Interviewer: The target is a response regulator receiver protein from Desulfovibrionaceae, possibly just one domain of it: MSIVLATARPEALAGFTKALADATGQDVAVAPSGAVTLEWVAAKAPALVVVDEGLPDHKPLDLVREIMMVSAMTLTAVITAMAEEEFHEEAEGYGVLMPLPPDPTPADGVELARRMSGI

The starting binder is a nanobody: QWQLVESGGGLVQAGGSLRLSCTASGFTVSENLTGWYRQTAGNEREWVAFIIVGGTTYYADSVEGRFTISRDNAKNTVYLQMNSLKPEDTAVYYCAAKVTDTATGSMHVYWGQGTPVTVSS

Computed backbone of the complex, before any changes:
């Protein structure tokens, strides 16, 4: 398992998730909460965690900060309605790969895969 | 080519101090998250300290108050000042960075080769 999707709405993200999995060749595991996400990051150091809004126990950027404290070198992306300038200011320095719109599309999944590939 | 090179490790008595250095080439340390990890034989690497782009520093509980991470942007170098060293600080210390390739937007993690630190009692 090299990609974790932290979300309470996995069916709503199915198109995005399939595109990300197809483009990376990686399985995407769904964590239903911040607590499960942190447990898995500590145990497995995934290459990428995608953090959605609406988790029962964490605001998205709070979870990003906690992921960083457990595995600072794990890549993160954040699904957020926050304006891009505000997100950049709030996420400054935590090494977030990119923000994603609240209803990310398959095209967003392909772009995320491109950004994490590094070739 | 992007590289991280550590130096400054060695043998030191308990209670002593060492300063580790990590010099980057190919990217700028002030624009990328950088940090230090350590590894003892038979264990996974554990984080020690990191400094974010904005300059805020974070420390593992086991080293807080004794270690200080800093950077010198003119020398493109990250430091770990290790004071009040204990035998349990014995490990190989690694520098790491999350680096954005501005040409592609991709982000990568780079590791140094490691610098051994031994703290004798």
């Amino acid at each position: 398992m090299s990609i974790v999707l932290a979300t309470a709405r996995p069916e709503a993200l199915a198109g995005f998730t399939k595109a990300l999995a197809d483009a990376t060749g990686q399985d995407v595991a769904v964590a239903p909460s911040g607590a499960v996400t942190l447990e898995w990051v500590a145990a497995k150091a995934p290459a990428l965690v995608v953090v959605d809004e609406g988790l029962p126990d964490h605001k998205p950027l709070d979870l990003v900060r906690e992921i960083m404290m457990v595995s600072a070198m794990t890549l993160t992306a954040v699904i957020t309605a926050m304006a891009e300038e505000e997100f950049h200011e709030e996420a400054e320095g935590y090494g977030v790969l990119m923000p994603l719109p609240p209803d990310p599309t398959p095209a967003d999944g392909v772009e995320l895969a491109r950004r994490m590939s590094g070739i | 080519q992007w590289q991280l090179v550590e130096s400054g490790g060695g043998l030191v008595q308990a209670g002593g101090s060492l300063r580790l250095s990590c010099t980057a080439s190919g990217f700028t340390v002030s624009e990328n998250l950088t940090g230090w990890y350590r590894q003892t034989a038979g264990n996974e690497r554990e984080w020690v300290a990191f400094i974010i782009v904005g300059g805020t520093t974070y420390y593992a509980d086991s080293v807080e108050g004794r270690f200080t991470i800093s950077r010198d942007n003119a020398k493109n170098t990250v430091y770990l000042q290790m004071n009040s060293l204990k035998p349990e600080d014995t490990a190989v210390y690694y520098c790491a960075a999350k680096v954005t390739d501005t040409a592609t937007g991709s982000m990568h993690v780079y590791w140094g080769q490691g610098t051994p630190v031994t703290v004798s009692s």

Where do they meet?

Designer: The site spans target Met68, Met69 and Glu92 to Tyr94 in helices, Ala72 to Leu75, Gly95 to Leu97, and the chain's end from Arg114 onward. Numbering is sequential along each chain, not an antibody scheme. Every structure and outcome here is computed, with nothing measured in a lab. Each variant is compared with the reference, the best design so far.

Interviewer: What happens with binder Tyr58 to Ala and Gly105 to Ser?

Designer: Predicted binding is weaker. In the reference, Tyr58 in CDR2 rests against target Met68 and Met69, while Gly105 in CDR3 grazes target Leu97 and Arg115. Losing the ring may uncover the methionines, but the variant cannot be placed reliably.

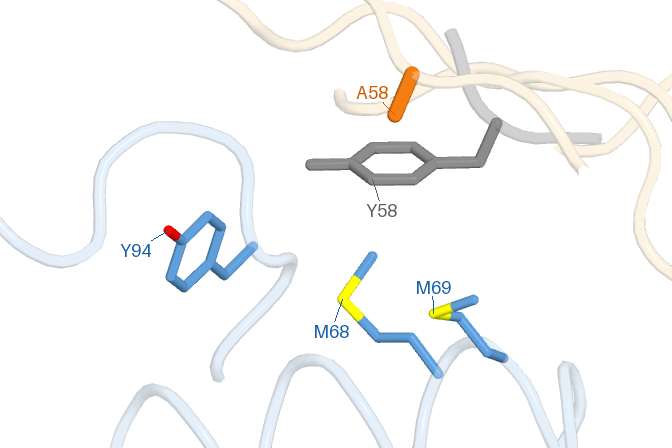
Tyr58 to Ala near target Met68, Met69 and Tyr94, with the old side chain gray, the new orange and target residues blue. Each close-up shows one of several predicted models, with close polar atoms joined by dashes; a bond that most other predictions lack is treated as absent in the text.

Interviewer: And Gly35 to Val, Gly54 to Ser, Tyr58 to Met and Met107 to Leu?

Designer: Predicted affinity decreases. Gly35 in CDR1 and Gly54 in CDR2 only brush the target, whereas Met107 in CDR3 lies against target Leu75, Gly95 and Leu97. With Tyr58 also replaced and the new pose uncertain, no single swap takes the blame.

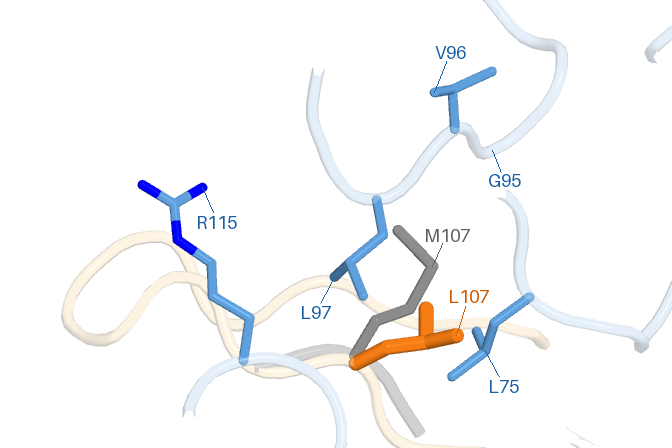
Met107 to Leu, laid onto the reference pose, near target Leu75, Leu97 and Arg115.

Interviewer: What about Lys98 to Ile?

Designer: Predicted binding is much weaker. This CDR3 lysine lies along target Met73 and hydrogen-bonds to the backbone of target Ala72 and Thr74. Isoleucine's side chain cannot donate such bonds, which probably explains why no dependable pose emerges.

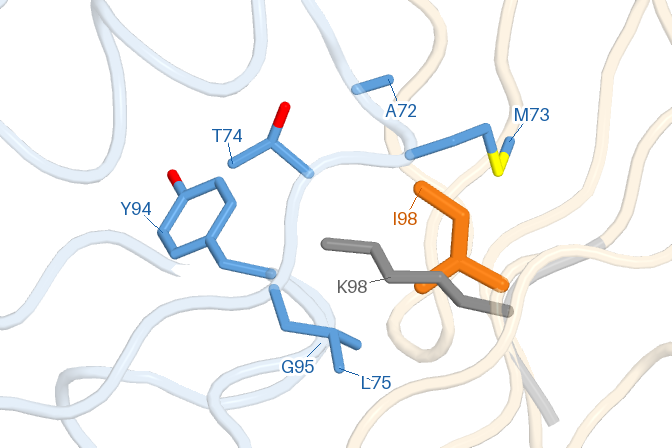
Lys98 to Ile, laid onto the reference pose, near target Ala72, Met73 and Thr74.

Interviewer: And Gly35 to Glu?

Designer: Predicted affinity falls sharply. Glycine just reaches target Met73, so glutamate would plausibly force bulk and charge against a nonpolar side chain, though its actual placement is unresolved.

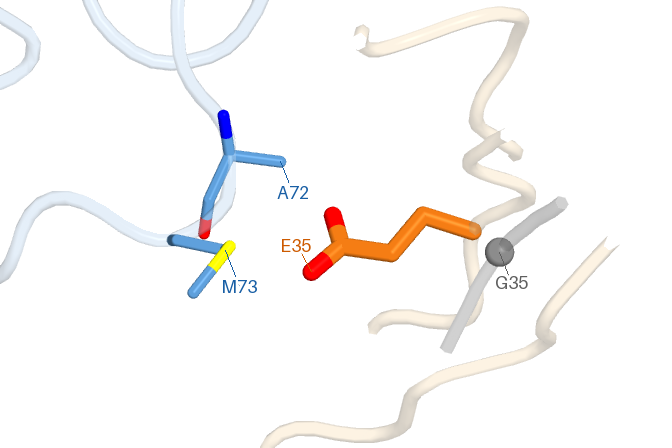
Gly35 to Glu beside target Ala72 and Met73.

Interviewer: How about Val53 to Asn with Ser106 to Asp?

Designer: The pair weakens predicted binding. Val53 in CDR2 sits against target Gly93, and Ser106 in CDR3 against target Arg115 and Gly118. An aspartate near arginine looks attractive, but there is no trustworthy pose to show a salt bridge.

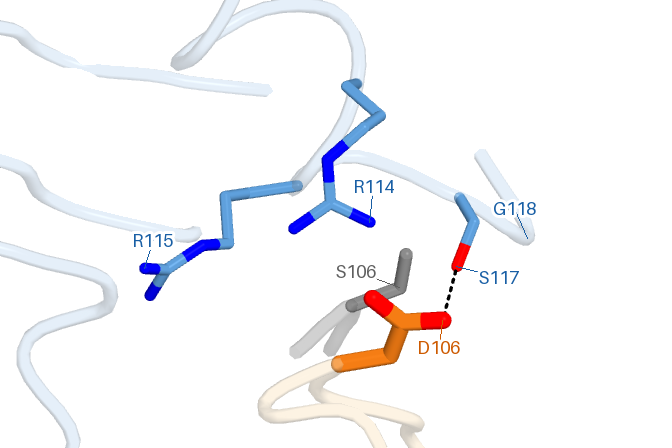
Ser106 to Asp near target Arg114, Arg115 and Gly118.

Interviewer: Tyr58 to Arg with Thr104 to Val?

Designer: Predicted affinity drops. Arginine puts charge where a ring covers the target's methionines, which may be unfavorable. Thr104 in CDR3 bonds to target Arg114 through its backbone, as valine could too, but the variant's contacts are uncertain.

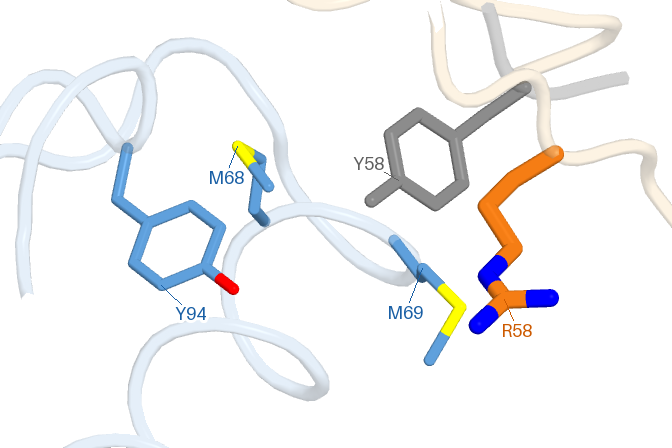
Tyr58 to Arg near target Met68, Met69 and Tyr94.

Interviewer: What of Leu33 to Tyr, Gly35 to Val, Thr100 to Arg and Gly105 to Glu?

Designer: Predicted binding is stronger, and this becomes the reference. In CDR1, Tyr33 keeps leucine's contact with target Met68 and trades target Tyr94 for a hydrogen bond to the target's Ala72 backbone. Val35 fills in against target Ala72 and Met73. In CDR3, Arg100 bonds to the backbone of target Val96 and Leu97, where threonine has no lasting contact, despite approaching the positive target Arg115. Glu105 leans on that arginine, perhaps offsetting the repulsion. The swaps share the credit.

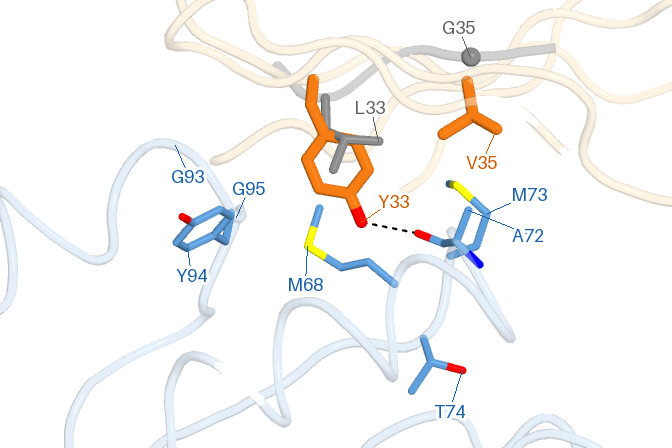
Leu33 to Tyr and Gly35 to Val near target Met68, Ala72, Met73 and Tyr94.

Interviewer: And Val53 to Ile with Ser106 to Thr?

Designer: Predicted affinity increases, so both carry forward. Position 53 still meets target Gly93, and 106 still meets target Arg115. Slightly larger side chains may fit more snugly, but the contacts show no clear cause.

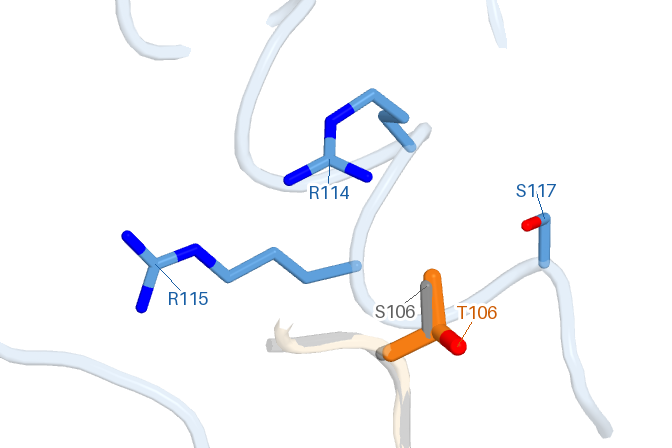
Ser106 to Thr near target Arg114, Arg115 and Ser117.

Interviewer: Phe50 to Asp with Lys98 to Asp?

Designer: Predicted binding is far weaker, with no reliable pose. Phe50 in CDR2 covers target Met68, Met69 and Ala72. Aspartate likely suits neither that greasy patch nor the backbone oxygens that Lys98 serves.

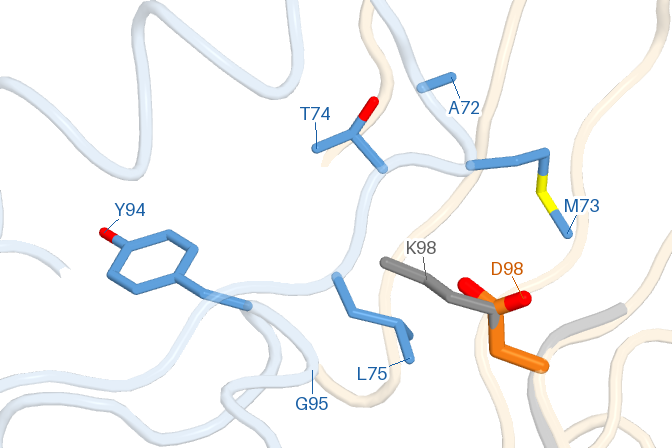
Lys98 to Asp, laid onto the reference pose, near target Met73, Thr74 and Leu75.

Interviewer: How do Tyr33 to His and Ile52 to Ala fare?

Designer: There is a large decrease in predicted affinity. His33 keeps target Met68 but loses the packing and hydrogen bond at target Ala72. In CDR2, Ile52 covers target Gly93 and Tyr94, whereas alanine hardly reaches the glycine. Binder Trp47 and Ile53 lose contacts too, suggesting the whole patch loosens.

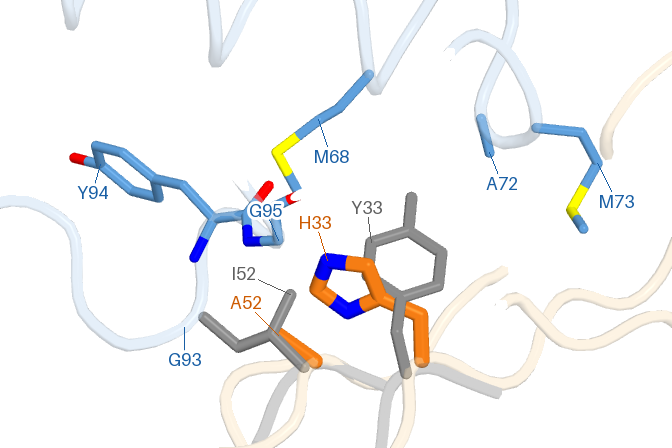
Tyr33 to His and Ile52 to Ala near target Met68, Ala72, Gly93 and Tyr94.

Interviewer: Ala96 to Leu with His108 to Ala?

Designer: Predicted binding weakens greatly. These CDR3 residues touch target Met73 and Gly118, respectively. Leucine may crowd the methionine while alanine leaves a gap, but no firm pose confirms either idea.

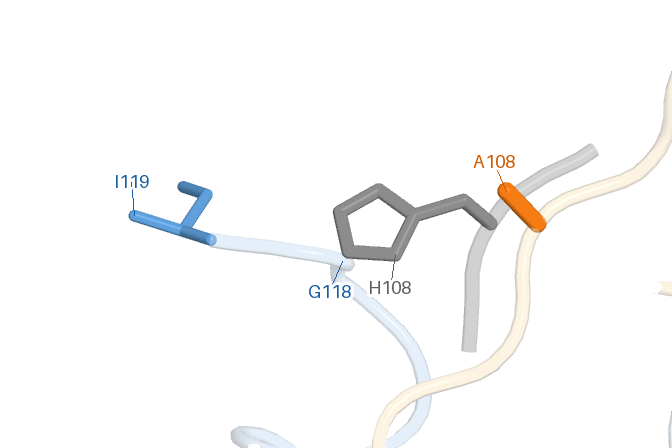
His108 to Ala beside target Gly118 and Ile119.

Interviewer: What does Thr102 to Arg do?

Designer: It strengthens predicted binding and joins the reference. Neither residue at this CDR3 position contacts the target consistently, so the contacts leave the gain unexplained.

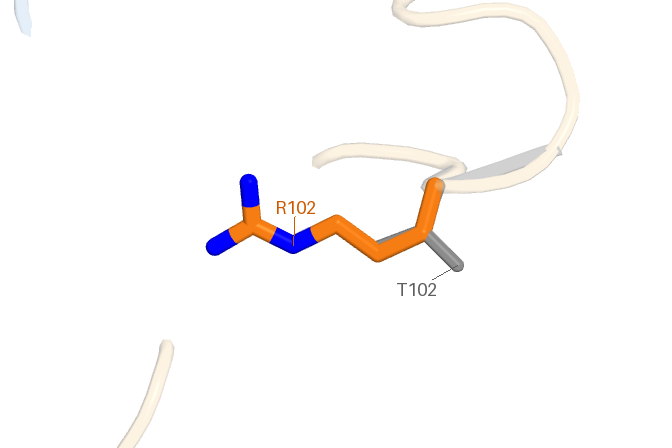
Thr102 to Arg, with no target residue close enough to draw.

Interviewer: And Tyr58 to Thr with Met107 to Leu?

Designer: Predicted affinity is lower. Position 58 still touches target Met69, and 107 retains target Leu75 and Leu97, plus its backbone bond to target Arg115. With the partners unchanged, a poorer fit is only a guess.

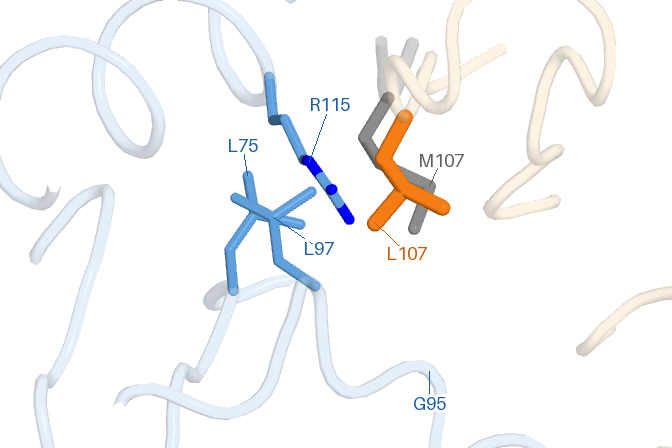
Met107 to Leu near target Leu75, Leu97 and Arg115.

Interviewer: Lys98 to Arg with Arg100 to Tyr?

Designer: Predicted binding becomes much weaker. Arg98 keeps the hydrogen bond to target Thr74 but not to Ala72, and Tyr100 gives up those to target Val96 and Leu97. Binder Glu105 gains a salt bridge with target Arg115 while nearing the like-charged target Glu111. The lost bonds seem the likeliest cause.

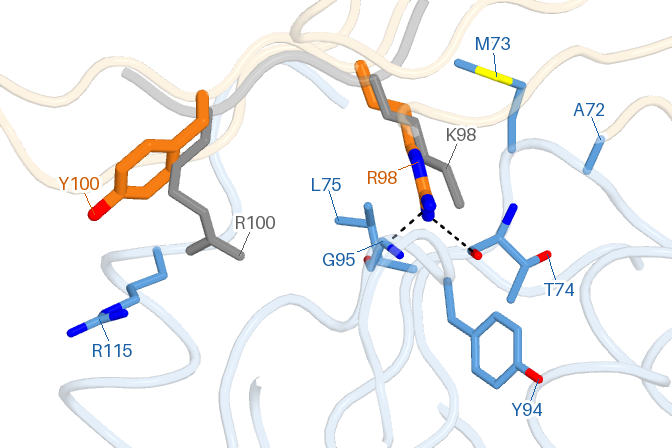
Lys98 to Arg and Arg100 to Tyr near target Ala72, Thr74 and Arg115.

Interviewer: What about Gly54 to Asn and Ala97 to Val?

Designer: Predicted affinity declines. Asn54 loses glycine's faint touch on target Gly93, while position 97 in CDR3 still only skims target Met73. Binder Tyr33 and Trp47 stop pressing on target Ala72, so the added bulk may shift the fit.

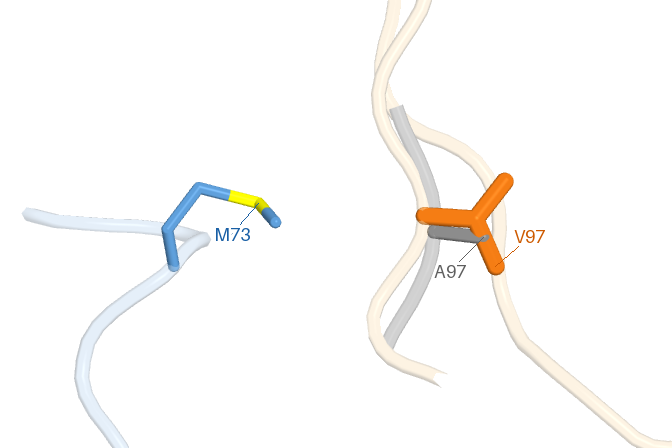
Ala97 to Val beside target Met73.

Interviewer: And Ala97 to Val with Glu105 to Arg?

Designer: Binding is predicted to be weaker. Valine again adds no real contact. Arg105 stays against target Arg115 but now pairs positive with positive, so repulsion may contribute.

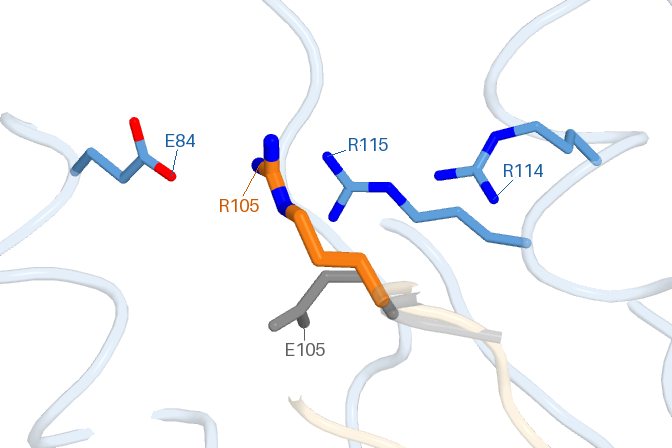
Glu105 to Arg with target Glu84, Arg114 and Arg115.

Interviewer: Tyr33 to Ile with Phe50 to Met?

Designer: Predicted affinity rises, making this the reference. Ile33 leaves target Met68 and Ala72, hydrogen bond included, for target Tyr94. Met50 holds target Met68 and Ala72 but releases Met69, and binder Ile52 gains target Met68. Together, these aliphatic side chains may nest better than the rings.

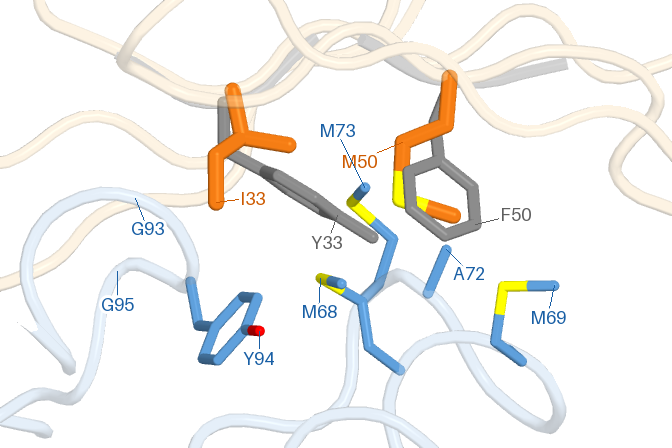
Tyr33 to Ile and Phe50 to Met near target Met68, Met69, Ala72 and Tyr94.

Interviewer: How about Ile33 to Val, Met50 to Phe, Tyr58 to Phe and Glu105 to Gly?

Designer: Predicted binding weakens. Val33 only grazes target Tyr94, and Gly105 only grazes target Arg115. Phe50 exchanges target Ala72 for Met69, which Phe58 still touches, and binder Ile52 loses target Met68. Thinner packing is a plausible cause.

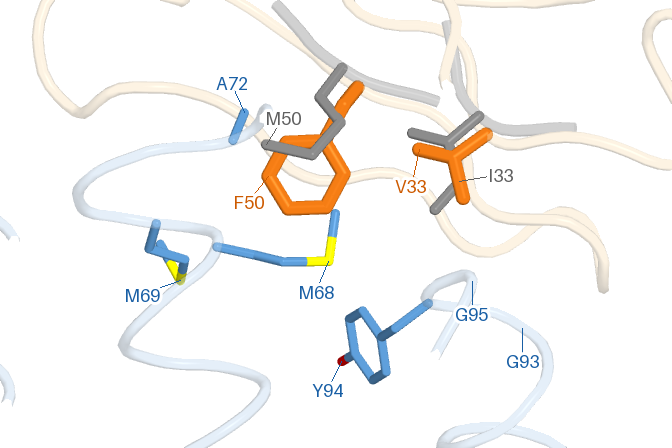
Met50 to Phe and Ile33 to Val near target Met68, Met69, Ala72 and Tyr94.

Interviewer: And Ile53 to Asp with Tyr58 to Ala?

Designer: Predicted affinity decreases steeply. Ile53 lies against target Glu92 and Gly93, with a backbone bond to the latter. Aspartate loses that bond and most of the contact, perhaps repelled by the glutamate. Ala58 still meets target Met69, but binder Ile33 and Ile52 both lose target Tyr94.

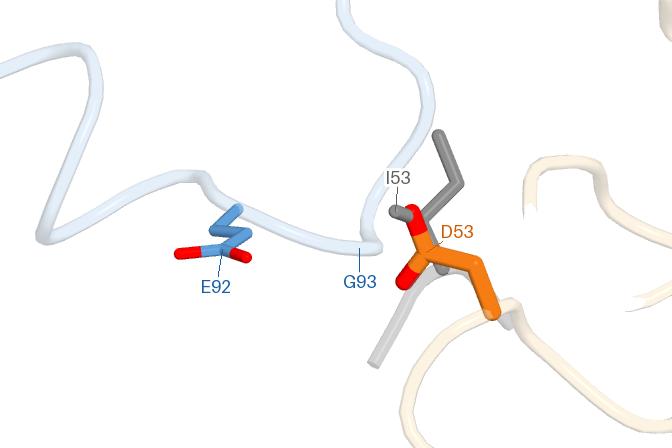
Ile53 to Asp beside target Glu92 and Gly93.

Interviewer: Which design comes out best?

Designer: The one carrying Ile33, Val35, Met50, Ile53, Arg100, Arg102, Glu105 and Thr106. Its predicted binding is much stronger than the starting design's, and its interface is modelled with confidence: QWQLVESGGGLVQAGGSLRLSCTASGFTVSENITVWYRQTAGNEREWVAMIIIGGTTYYADSVEGRFTISRDNAKNTVYLQMNSLKPEDTAVYYCAAKVRDRATETMHVYWGQGTPVTVSS

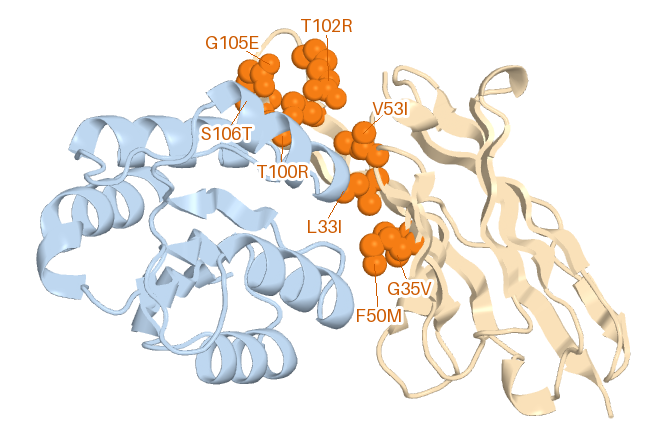
The final complex, target pale blue and binder pale orange, with side chains that differ from the start as orange spheres.

Interviewer: So what does this target want from a binder?

Designer: The predictions favor nonpolar cover over target Met68, Met69, Ala72, Met73, Gly93 and Tyr94. On the binder, that means aliphatic side chains at 33, 50, 52 and 53, compact ones at 35 and 96, and aromatics at 58 and framework positions 37 and 47.

They also favor long hydrogen-bond donors that reach the target's backbone, most clearly Lys98 and probably Arg100. Near the target's end, they favor Met107 against its leucines and Glu105 beside its Arg115. Binder Arg102 helps without an evident contact.

They argue against glutamate at 35 and against replacing Lys98. Less certainly, since these swaps come in combinations, they disfavor acids at 50 or 53, trimming 52 or 108, enlarging 96 or 97, replacing Tyr58, and positive charge at 105.